# Shaping a minibinder against a 3D domain protein

The target is a 3D (Asp-Asp-Asp) domain-containing protein from Chromatiaceae.

Target sequence: MLVLSFAIISYLLFAPSKSLEVTATAYTSRVSETSGDPYTAAWNNKLTPGEKSIAVSRDLLKRGLTNGVEVKIEGLPGIYTVRDKMNKRWKRRIDIYMGNDLERAREWGKQEVVLRW

Starting binder: DLEELENGFDELFDKLAAVYDKKGISPPKRYHHLDDEFDEIRERMRERGASKDDLDELEDILDEIEEIVKEIDDPELMKDVKKLKKEVKKMKQ

This is the structural model for those sequences.
Amino acid sequence: MLVLSFAIISYLLFAPSKSLEVTATAYTSRVSETSGDPYTAAWNNKLTPGEKSIAVSRDLLKRGLTNGVEVKIEGLPGIYTVRDKMNKRWKRRIDIYMGNDLERAREWGKQEVVLRW
Amino acid sequence: DLEELENGFDELFDKLAAVYDKKGISPPKRYHHLDDEFDEIRERMRERGASKDDLDELEDILDEIEEIVKEIDDPELMKDVKKLKKEVKKMKQ
């Protein structure tokens, strides 16, 4: 009985409390003739195709979506991790990493999503 | 002059972002960091003047952008890239 009460209180105290609506696109590591390592991201993170990670626009860094932060994207299964940053031209935007799957990235297109963290 | 060259790069990055946004797709991962690479070169050029090495690095950035523009097959952006490459080459002479 005391253990159940503690678990309920712990859940209420640590439940995610932040949400934000953002524009989400998708991107890939596509190899090109002129690029170096297509898997190295911001903060020297190494991206692996199949991982659940996102790039964030730089204004979102100031909101606490920094390197290593775990994020729930409403409508998508699993937990995503912030592991990259976008070019400074974008705001209120994320880029969902899709490894080498260009077809999947193009099928995603551009959608409005709600982030929770 | 150097200020005009810098403005040309900024305009090119702005146009690229707009094209991708209109198409509803994102550029490849390598694009997202080219602005920081350009900003580092810009700061060096402002501090010490544009060296041939700086201009060579700017050409390298434009070569990467050219490959990106080829992937999206945008002939107007390709003209912009090639114009800026000519301006950089002119400054090296």
């Amino acid at each position: 009985m005391l253990v159940l009460s503690f678990a309920i209180i712990s859940y209420l105290l640590f439940a995610p409390s932040k949400s934000l609506e953002v524009t989400a696109t998708a991107y890939t590591s596509r190899v090109s003739e002129t690029s170096g390592d297509p898997y190295t991201a911001a903060w020297n993170n190494k991206l692996t195709p199949g991982e659940k990670s996102i790039a964030v626009s730089r204004d979102l860094l100031k909101r606490g979506l920094t390197n290593g932060v775990e994020v729930k994207i409403e409508g998508l299964p699993g937990i995503y991790t912030v592991r990259d940053k976008m070019n400074k031209r974008w705001k209120r935007r994320i880029d969902i990493y899709m490894g080498n799957d260009l077809e999947r990235a193009r099928e995603w297109g551009k959608q409005e999503v709600v982030l929770r963290w | 002059d150097l200020e005009e060259l810098e403005n040309g790069f900024d305009e090119l990055f702005d146009k690229l972002a707009a094209v991708y946004d209109k198409k509803g797709i994102s550029p490849p991962k390598r694009y997202h960091h080219l602005d920081d690479e350009f900003d580092e070169i810009r700061e060096r050029m402002r501090e010490r003047g544009a060296s041939k090495d700086d201009l060579d690095e700017l050409e390298d950035i434009l070569d990467e952008i050219e490959e990106i523009v080829k992937e999206i097959d945008d002939p107007e952006l390709m003209k912009d890239v090639k114009k800026l490459k000519k301006e950089v080459k002119k400054m090296k002479q």

All structures here are computed, so read every effect on binding as a prediction, not a measurement.

## The first helix and the loop beyond it

Problem: Round 1 combines Asp10→Glu, Ala17→Gly and Arg30→Tyr. In the binder's first helix, Asp10 pairs with target Arg89 and Ala17 rests against target Arg89 and Trp90; in its second, Arg30 hydrogen-bonds to target Ser35. Is the variant predicted to bind more tightly or more loosely than the starting design?

Solution: More loosely, so the start remains the incumbent. Glu10 pairs with target Lys88 and Arg89, but Gly17 only grazes target Trp90, and Tyr30 trades the hydrogen bond for contact with target Ser32. Glycine may cost both packing and helix stability.

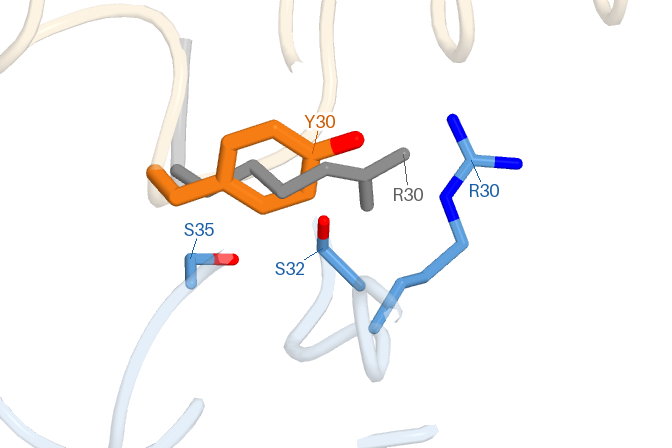
Arg30→Tyr near target Arg30, Ser32 and Ser35, with the old side chain gray, the new one orange and target residues blue. Dashes in these pictures mark polar contacts in a single prediction; only those that persist from model to model count as bonds in the text.

Problem: Round 2 tries Ser26→Asn, Pro27→Ala and Asp63→Asn. In the binder's loop, Ser26 hydrogen-bonds to target Asp95 and Pro27 brushes target Tyr27 and Trp90; third-helix Asp63 skims target Thr34. What word describes the predicted consequence?

Solution: Decline, and a steep one. No reliable bound arrangement emerges. Losing proline's rigidity may unsettle the loop, though any of these replacements could contribute.

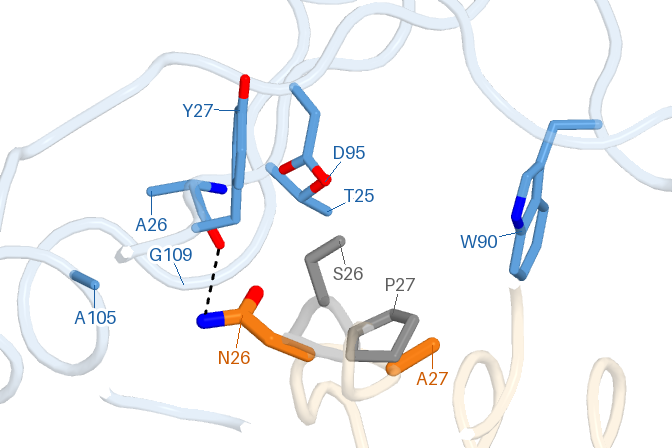
Ser26→Asn and Pro27→Ala near target Tyr27, Trp90 and Asp95.

Problem: Round 3 pairs Ser26→Gly with Lys29→Pro. Ser26 bonds to target Asp95, while Lys29, opening the second helix, lies against target Tyr27, Pro38 and Tyr39 and bonds to nearby backbone. What is the predicted net effect on binding?

Solution: A net gain, and both replacements enter the incumbent. Gly26 forms a backbone-to-backbone hydrogen bond with target Ala26, Pro29 keeps the contact with target Tyr27, and binder His32 and Asp35 gain side-chain bonds to target Asn87. Glycine's flexibility may let the loop meet the target strand, while proline suits the start of a helix.

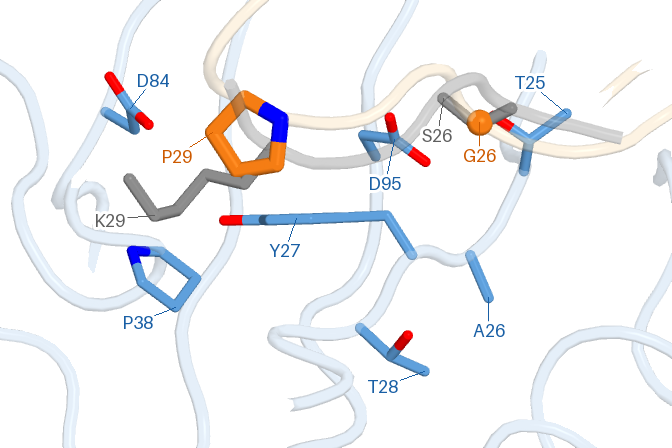
Ser26→Gly and Lys29→Pro near target Ala26, Tyr27 and Asp95.

Problem: Round 4 brings Ala17→Ser, Tyr20→Asp and Asp36→Leu. Ala17 touches target Arg89 and Trp90, first-helix Tyr20 has no consistent partner, and second-helix Asp36 forms a salt bridge with target Arg58. Should we expect binding to stay intact or change?

Solution: Expect a large change for the worse, with no dependable placement on the target. Leucine can neither pair with nor hydrogen-bond to arginine, and the more polar residues at 17 and 20 may weaken the first helix.

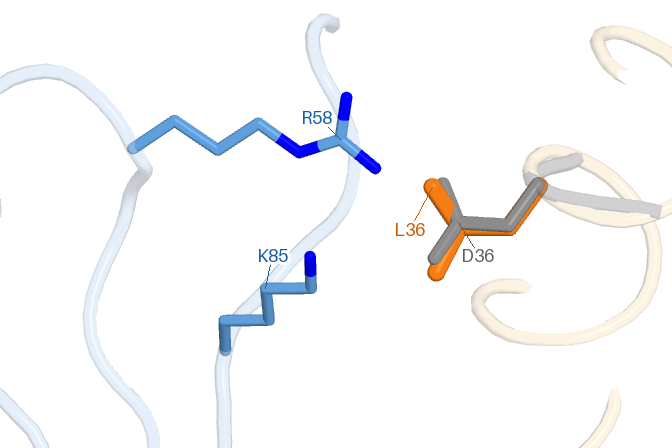
Asp36→Leu near target Arg58 and Lys85, with the variant laid onto the earlier design's pose.

Problem: Round 5 tests Asp10→Tyr and Arg30→Tyr. Asp10 pairs with target Arg89, and binder Arg30 now lacks a regular partner. Is predicted binding tighter or looser than the incumbent's?

Solution: Looser. Tyr10 keeps a backbone bond to target Arg89 but no salt bridge, and Tyr30 touches and bonds to target Thr34. Binder His32 and Asp35 lose their side-chain bonds to target Asn87, and these losses plausibly outweigh the new contacts.

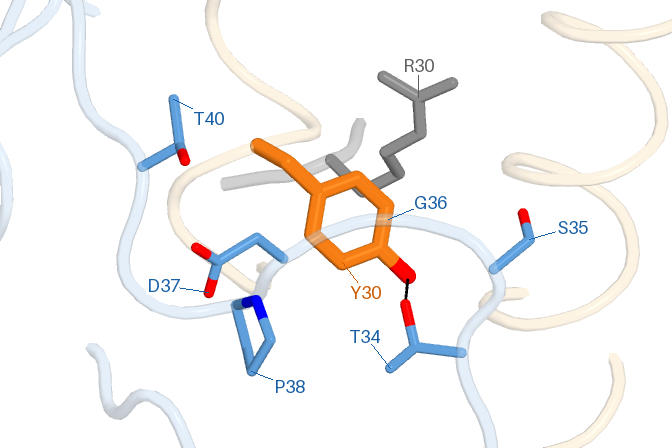
Arg30→Tyr beside target Thr34, Ser35 and Pro38.

Problem: Round 6 introduces Ala17→Pro and Glu64→Arg. Ala17 sits against target Arg89 and Trp90, and third-helix Glu64 just reaches target Gly36. What is the predicted result?

Solution: Decline, by a wide margin, with no convincing complex. Proline lacks the backbone hydrogen a helix needs and probably distorts this one, although the charge reversal at 64 may also matter.

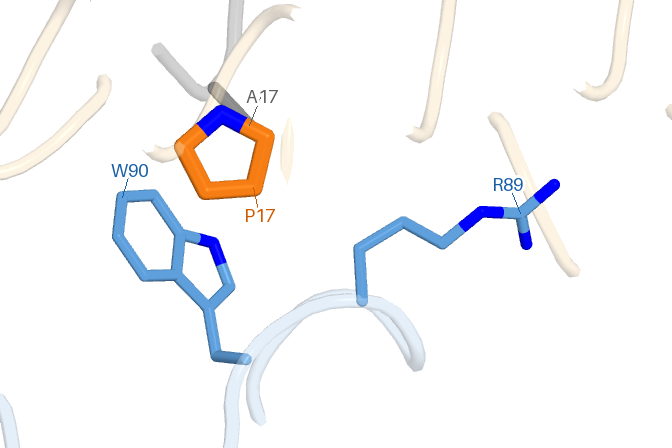
Ala17→Pro beside target Arg89 and Trp90.

## The second helix and the loop's flank

Problem: Round 7 makes Gly24→Glu and Asp35→Ala. Loop residue Gly24 lightly touches target Thr25, Gly109 and Lys110; second-helix Asp35 bonds to target Asn87 and pairs with target Arg89. What net effect is predicted?

Solution: A large net gain, and both replacements are carried forward. Glu24 lies against target Gly109 and Lys110, Ala35 still touches target Asn87, and binder Glu71 gains a salt bridge with the target's Arg30. An acid may suit the lysine's surroundings, while alanine favors a helix and fits a close approach. The credit cannot be divided.

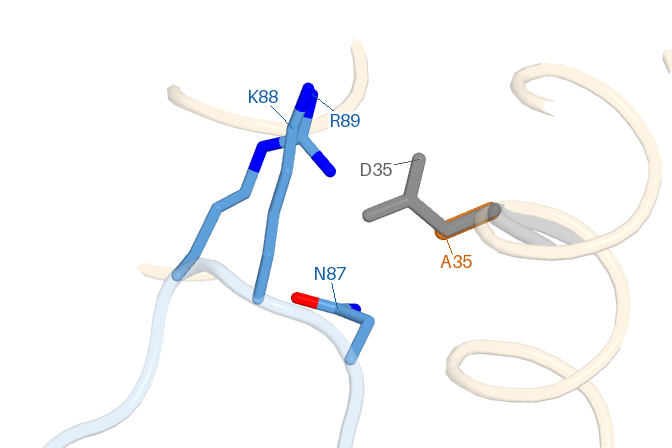
Asp35→Ala near target Asn87, Lys88 and Arg89.

Problem: Round 8 combines Asp14→Glu, His33→Phe and Asp36→Asn. First-helix Asp14 pairs with target Arg89, second-helix His33 grazes target Thr40, Ala41, Ala42 and Asp84, and Asp36 pairs with target Arg58. Should we expect binding to hold or shift?

Solution: It is predicted to hold about steady, and the incumbent stays. Glu14 preserves its salt bridge, Phe33 leans on target Thr40, and Asn36 hydrogen-bonds to target Arg58 and the backbone of target Lys85. New packing may offset the salt bridges lost at binder Asp10 and Asp21.

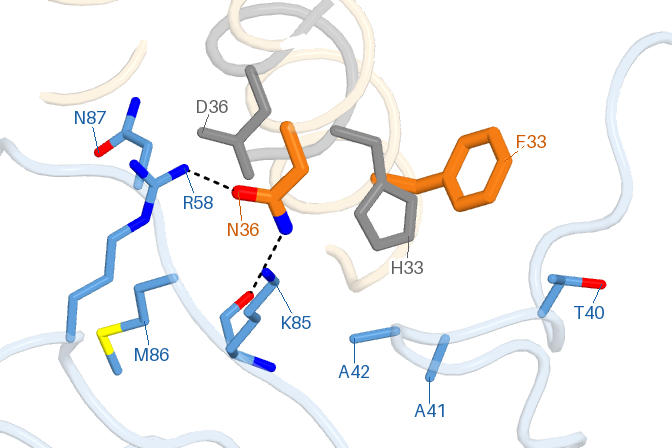
Asp36→Asn and His33→Phe near target Thr40, Arg58 and Lys85.

Problem: Round 9 tries Asp10→Met, Glu24→Asn and Glu71→Gln. Asp10 pairs with target Arg89, Glu24 touches target Gly109 and Lys110, and third-helix Glu71 pairs with the target's Arg30. Does the model give a tighter or a looser binder?

Solution: Much looser. Met10 retains only a backbone bond to target Arg89, Asn24 loses target Lys110, and Gln71 merely brushes target Val31. Stripping several acids that face basic residues probably erodes electrostatic attraction.

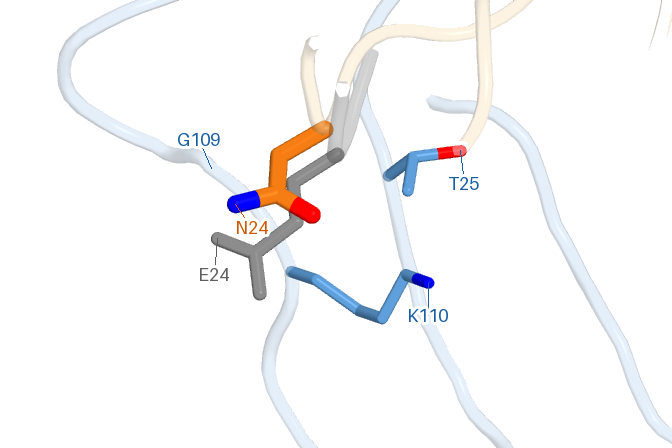
Glu24→Asn near target Thr25, Gly109 and Lys110.

Problem: Round 10 changes the second helix with Phe38→Trp and Arg42→Lys. Phe38 has no lasting target contact, and Arg42 sits near the similarly charged target Lys88. Which word fits the predicted effect?

Solution: Decline. Trp38 finds no partner and Lys42 preserves the repulsion. Binder Asp10 and Asp21 lose salt bridges to target Arg89 and Lys110, but round 8 tolerated that, so the contacts leave this result unexplained.

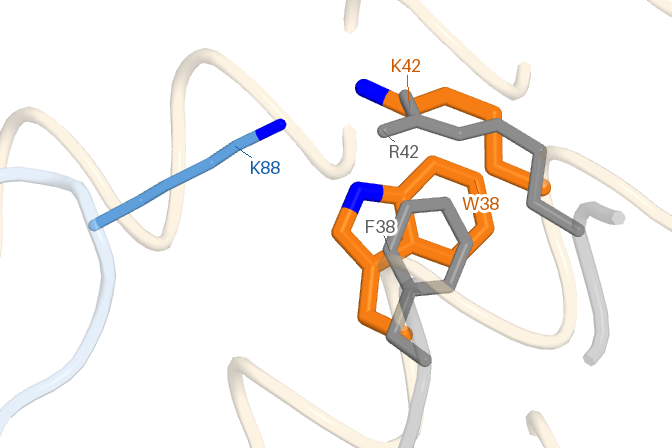
Arg42→Lys and Phe38→Trp, shown with target Lys88.

Problem: Round 11 pairs Glu24→Gln with Ala35→Val. Glu24 rests on target Gly109 and Lys110, and Ala35 on target Asn87. What is the computed net effect on binding?

Solution: A net loss. Both new residues keep those contacts, but binder Asp21 and Asp39 lose salt bridges to target Lys110 and Lys88. The missing charge at 24 may matter, as may valine's branched shape, which suits helices less well than alanine.

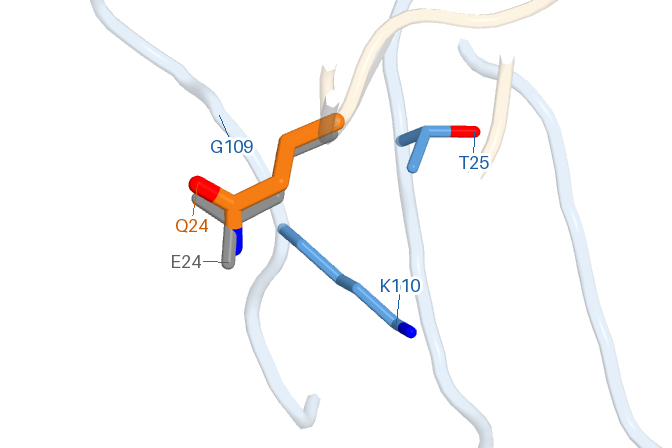
Glu24→Gln near target Thr25, Gly109 and Lys110.

Problem: Round 12 brings Asp21→Tyr, Pro27→Ala and Asp39→Gln. First-helix Asp21 pairs with target Arg93 and Lys110, Pro27 lies against target Trp90, and second-helix Asp39 pairs with target Lys88. Should we expect binding to be preserved or altered?

Solution: Altered, much for the worse: the prediction yields no trustworthy docking. Losing both charged anchors along with the loop's proline is a plausible cause.

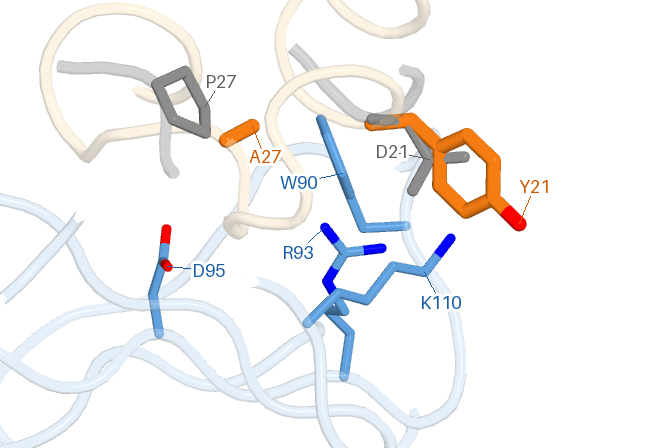
Asp21→Tyr and Pro27→Ala near target Trp90, Arg93 and Lys110, with the variant laid onto the earlier design's pose.

## Around the target's Tyr27, Asn87 and Trp90

Problem: Round 13 makes Ala17→Val, Pro29→Arg and His33→Arg. Ala17 touches target Trp90, Pro29 touches target Tyr27, and His33 skims target Thr40, Ala41, Ala42 and Asp84. Is the variant predicted to be tighter or looser?

Solution: Tighter, and all three replacements join the incumbent. Val17 stays against target Trp90, and Arg33 hydrogen-bonds to target Ser35. Arg29 lies along target Tyr27 and Ala41, bonds to target Glu33 and the backbone of target Thr40, and forms a salt bridge with target Asp84. Its reach and charge seem well matched to this acidic spot, though it is not tested alone.

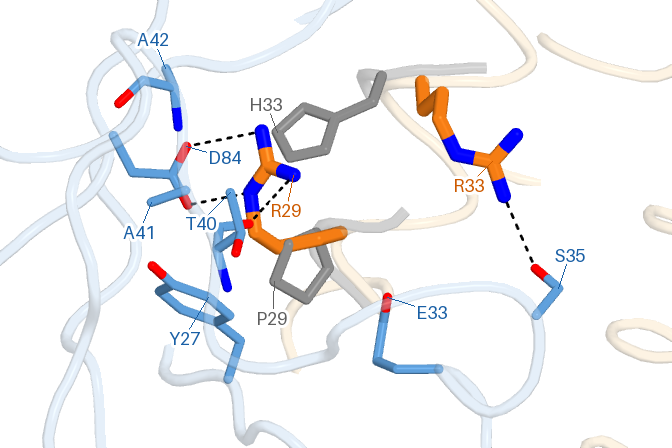
Pro29→Arg and His33→Arg near target Tyr27, Ser35 and Asp84.

Problem: Round 14 tests His32→Gln, Glu37→Gln and Glu87→Gln. Second-helix His32 nestles against target Met86 and Trp90 and bonds to the backbone of target Asn87. Binder Glu37 and Glu87, in the second and fourth helices, make no persistent target contact. What word sums up the prediction?

Solution: Decline. Gln32 keeps the bond and target Met86 but loses target Trp90, while binder Arg29 loses some packing. The other glutamines stay unengaged. Histidine's compact ring may fit beside the tryptophan better than an amide does.

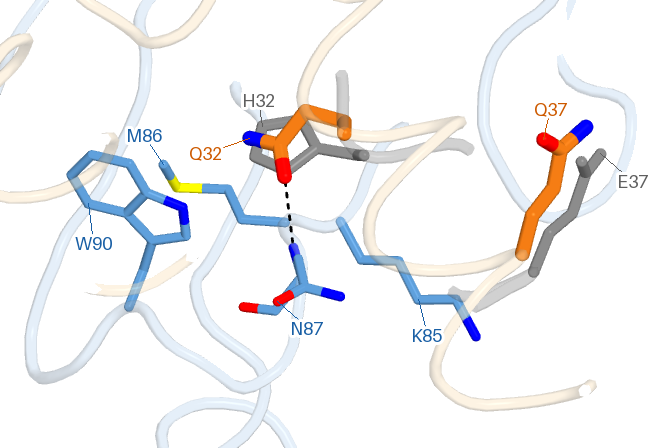
His32→Gln and Glu37→Gln, shown with target Met86, Asn87 and Trp90.

Problem: Round 15 combines Pro28→Arg, Ala35→Tyr and Asp36→Ser. Loop residue Pro28 brushes target Ser32 and Glu33, Ala35 touches target Asn87, and Asp36 engages target Arg58 and Asn87. What net effect should we expect?

Solution: A heavy predicted loss, with no credible bound structure. Tyrosine may crowd target Asn87, serine may fall short of target Arg58, and the loop gives up a stiffening proline.

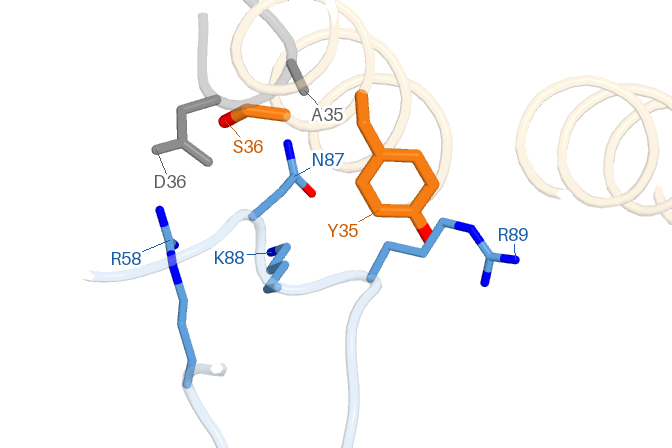
Asp36→Ser and Ala35→Tyr near target Arg58, Asn87 and Arg89.

Problem: Round 16 tries Val17→Ile and Glu71→Val. Val17 contacts target Trp90, and Glu71 now rests on target Ser32. Should we expect binding to stay intact or change?

Solution: It stays roughly intact in the prediction, and the incumbent is retained. Ile17 touches target Arg89 as well as Trp90, Val71 loses contact, and binder Asp14 loses its bridge to target Arg89. Extra packing may balance those losses.

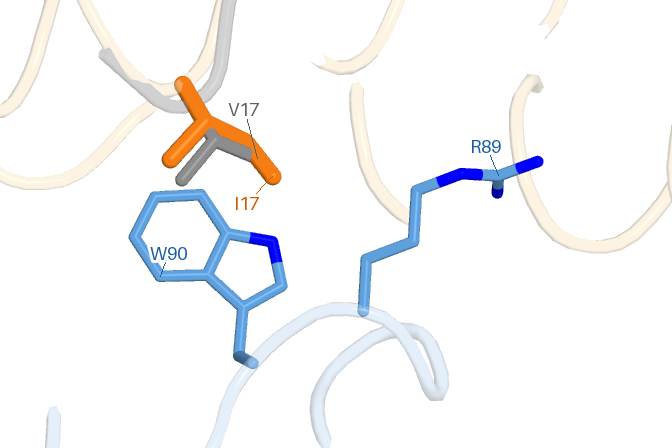
Val17→Ile beside target Arg89 and Trp90.

Problem: Round 17 pairs Gly26→Ser with Arg29→Tyr. Gly26 bonds to the backbone of target Ala26, and Arg29's partners include target Tyr27, Thr40 and Asp84. Is predicted binding tighter or looser?

Solution: Far looser. Ser26 touches target Thr25 and bonds to target Asp95, giving up the backbone pairing. Tyr29 keeps target Tyr27 but offers target Asp84 only a hydrogen bond. These contacts appear to be poor substitutes for the backbone bond and salt bridge.

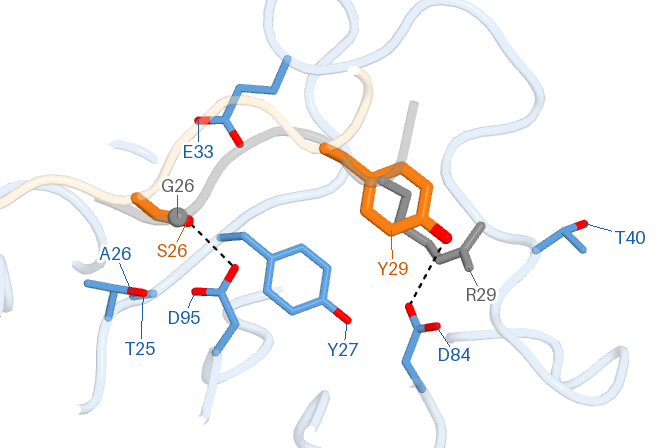
Arg29→Tyr and Gly26→Ser near target Ala26, Tyr27, Asp84 and Asp95.

Problem: Round 18 introduces Val17→Ile, Glu24→Arg and Pro28→Ala. Val17 touches target Trp90, Glu24 lies on target Gly109 and Lys110, and Pro28 grazes target Ser32 and Glu33. What is predicted?

Solution: Decline. Ile17 again adds target Arg89, Ala28 meets target Glu33, and Arg24 touches target Lys110 and bonds to its backbone. Since round 16 tolerates isoleucine, suspicion falls on the positive charge beside lysine or the missing proline.

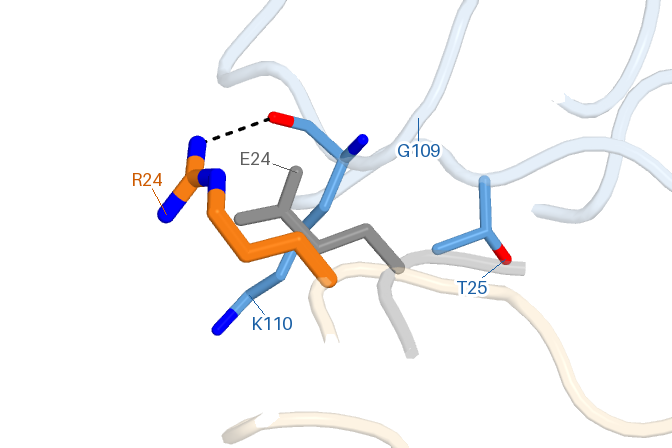
Glu24→Arg near target Thr25, Gly109 and Lys110.

Problem: Round 19 makes His32→Tyr, Ala35→Gly and Asp39→Trp. His32 sits against target Met86 and Trp90, Ala35 against target Asn87, and Asp39 engages target Asn87, Lys88 and Arg89. What is the predicted net effect?

Solution: A severe net loss, with no position on the target predicted reliably. Larger rings may not fit, glycine may loosen the helix, and an acid facing basic residues disappears.

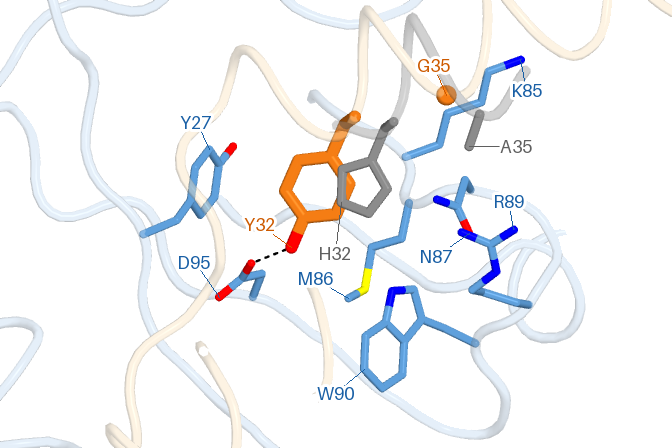
His32→Tyr and Ala35→Gly near target Met86, Asn87 and Trp90.

## The whole interface

The best design is the incumbent from round 13, carrying Ala17→Val, Gly24→Glu, Ser26→Gly, Lys29→Arg, His33→Arg and Asp35→Ala. It is predicted to bind far better than the start, with a confidently modelled interface.

Final binder: DLEELENGFDELFDKLVAVYDKKEIGPPRRYHRLADEFDEIRERMRERGASKDDLDELEDILDEIEEIVKEIDDPELMKDVKKLKKEVKKMKQ

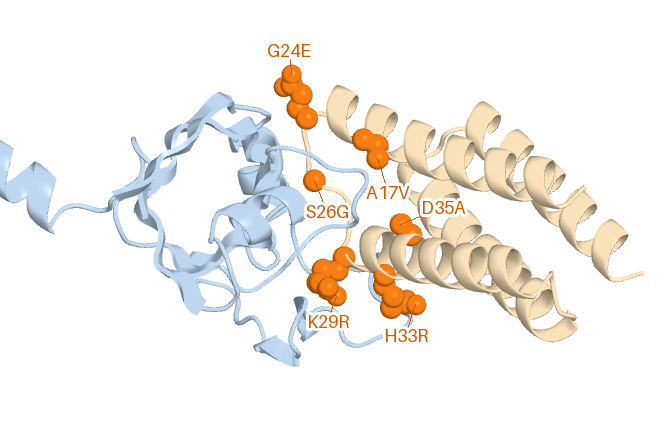
The final complex, with the target pale blue, the binder pale orange and side chains that differ from the start as orange spheres.

Because every round bundles replacements, preferences at single positions are inferences. The predictions favor acids facing the target's basic residues: binder positions 10, 14 and 39 toward Arg89, 21 toward Arg93 and Lys110, 24 beside Lys110, and 36 toward Arg58, where asparagine also appears tolerable. They favor arginine at binder position 29, reaching target Asp84, and accept another at 33, bonding to target Ser35.

For shape, they favor valine or isoleucine at binder position 17, proline at 27 and histidine at 32, all against target Trp90. Glycine at 26 allows backbone pairing with target Ala26, and alanine at 35 fits against target Asn87. They disfavor glycine or proline within the contacting stretches of helix, as at 17 and 35, along with bulky rings at 32, 35 and 39, loss of the loop's prolines, and stripping several interface acids at once.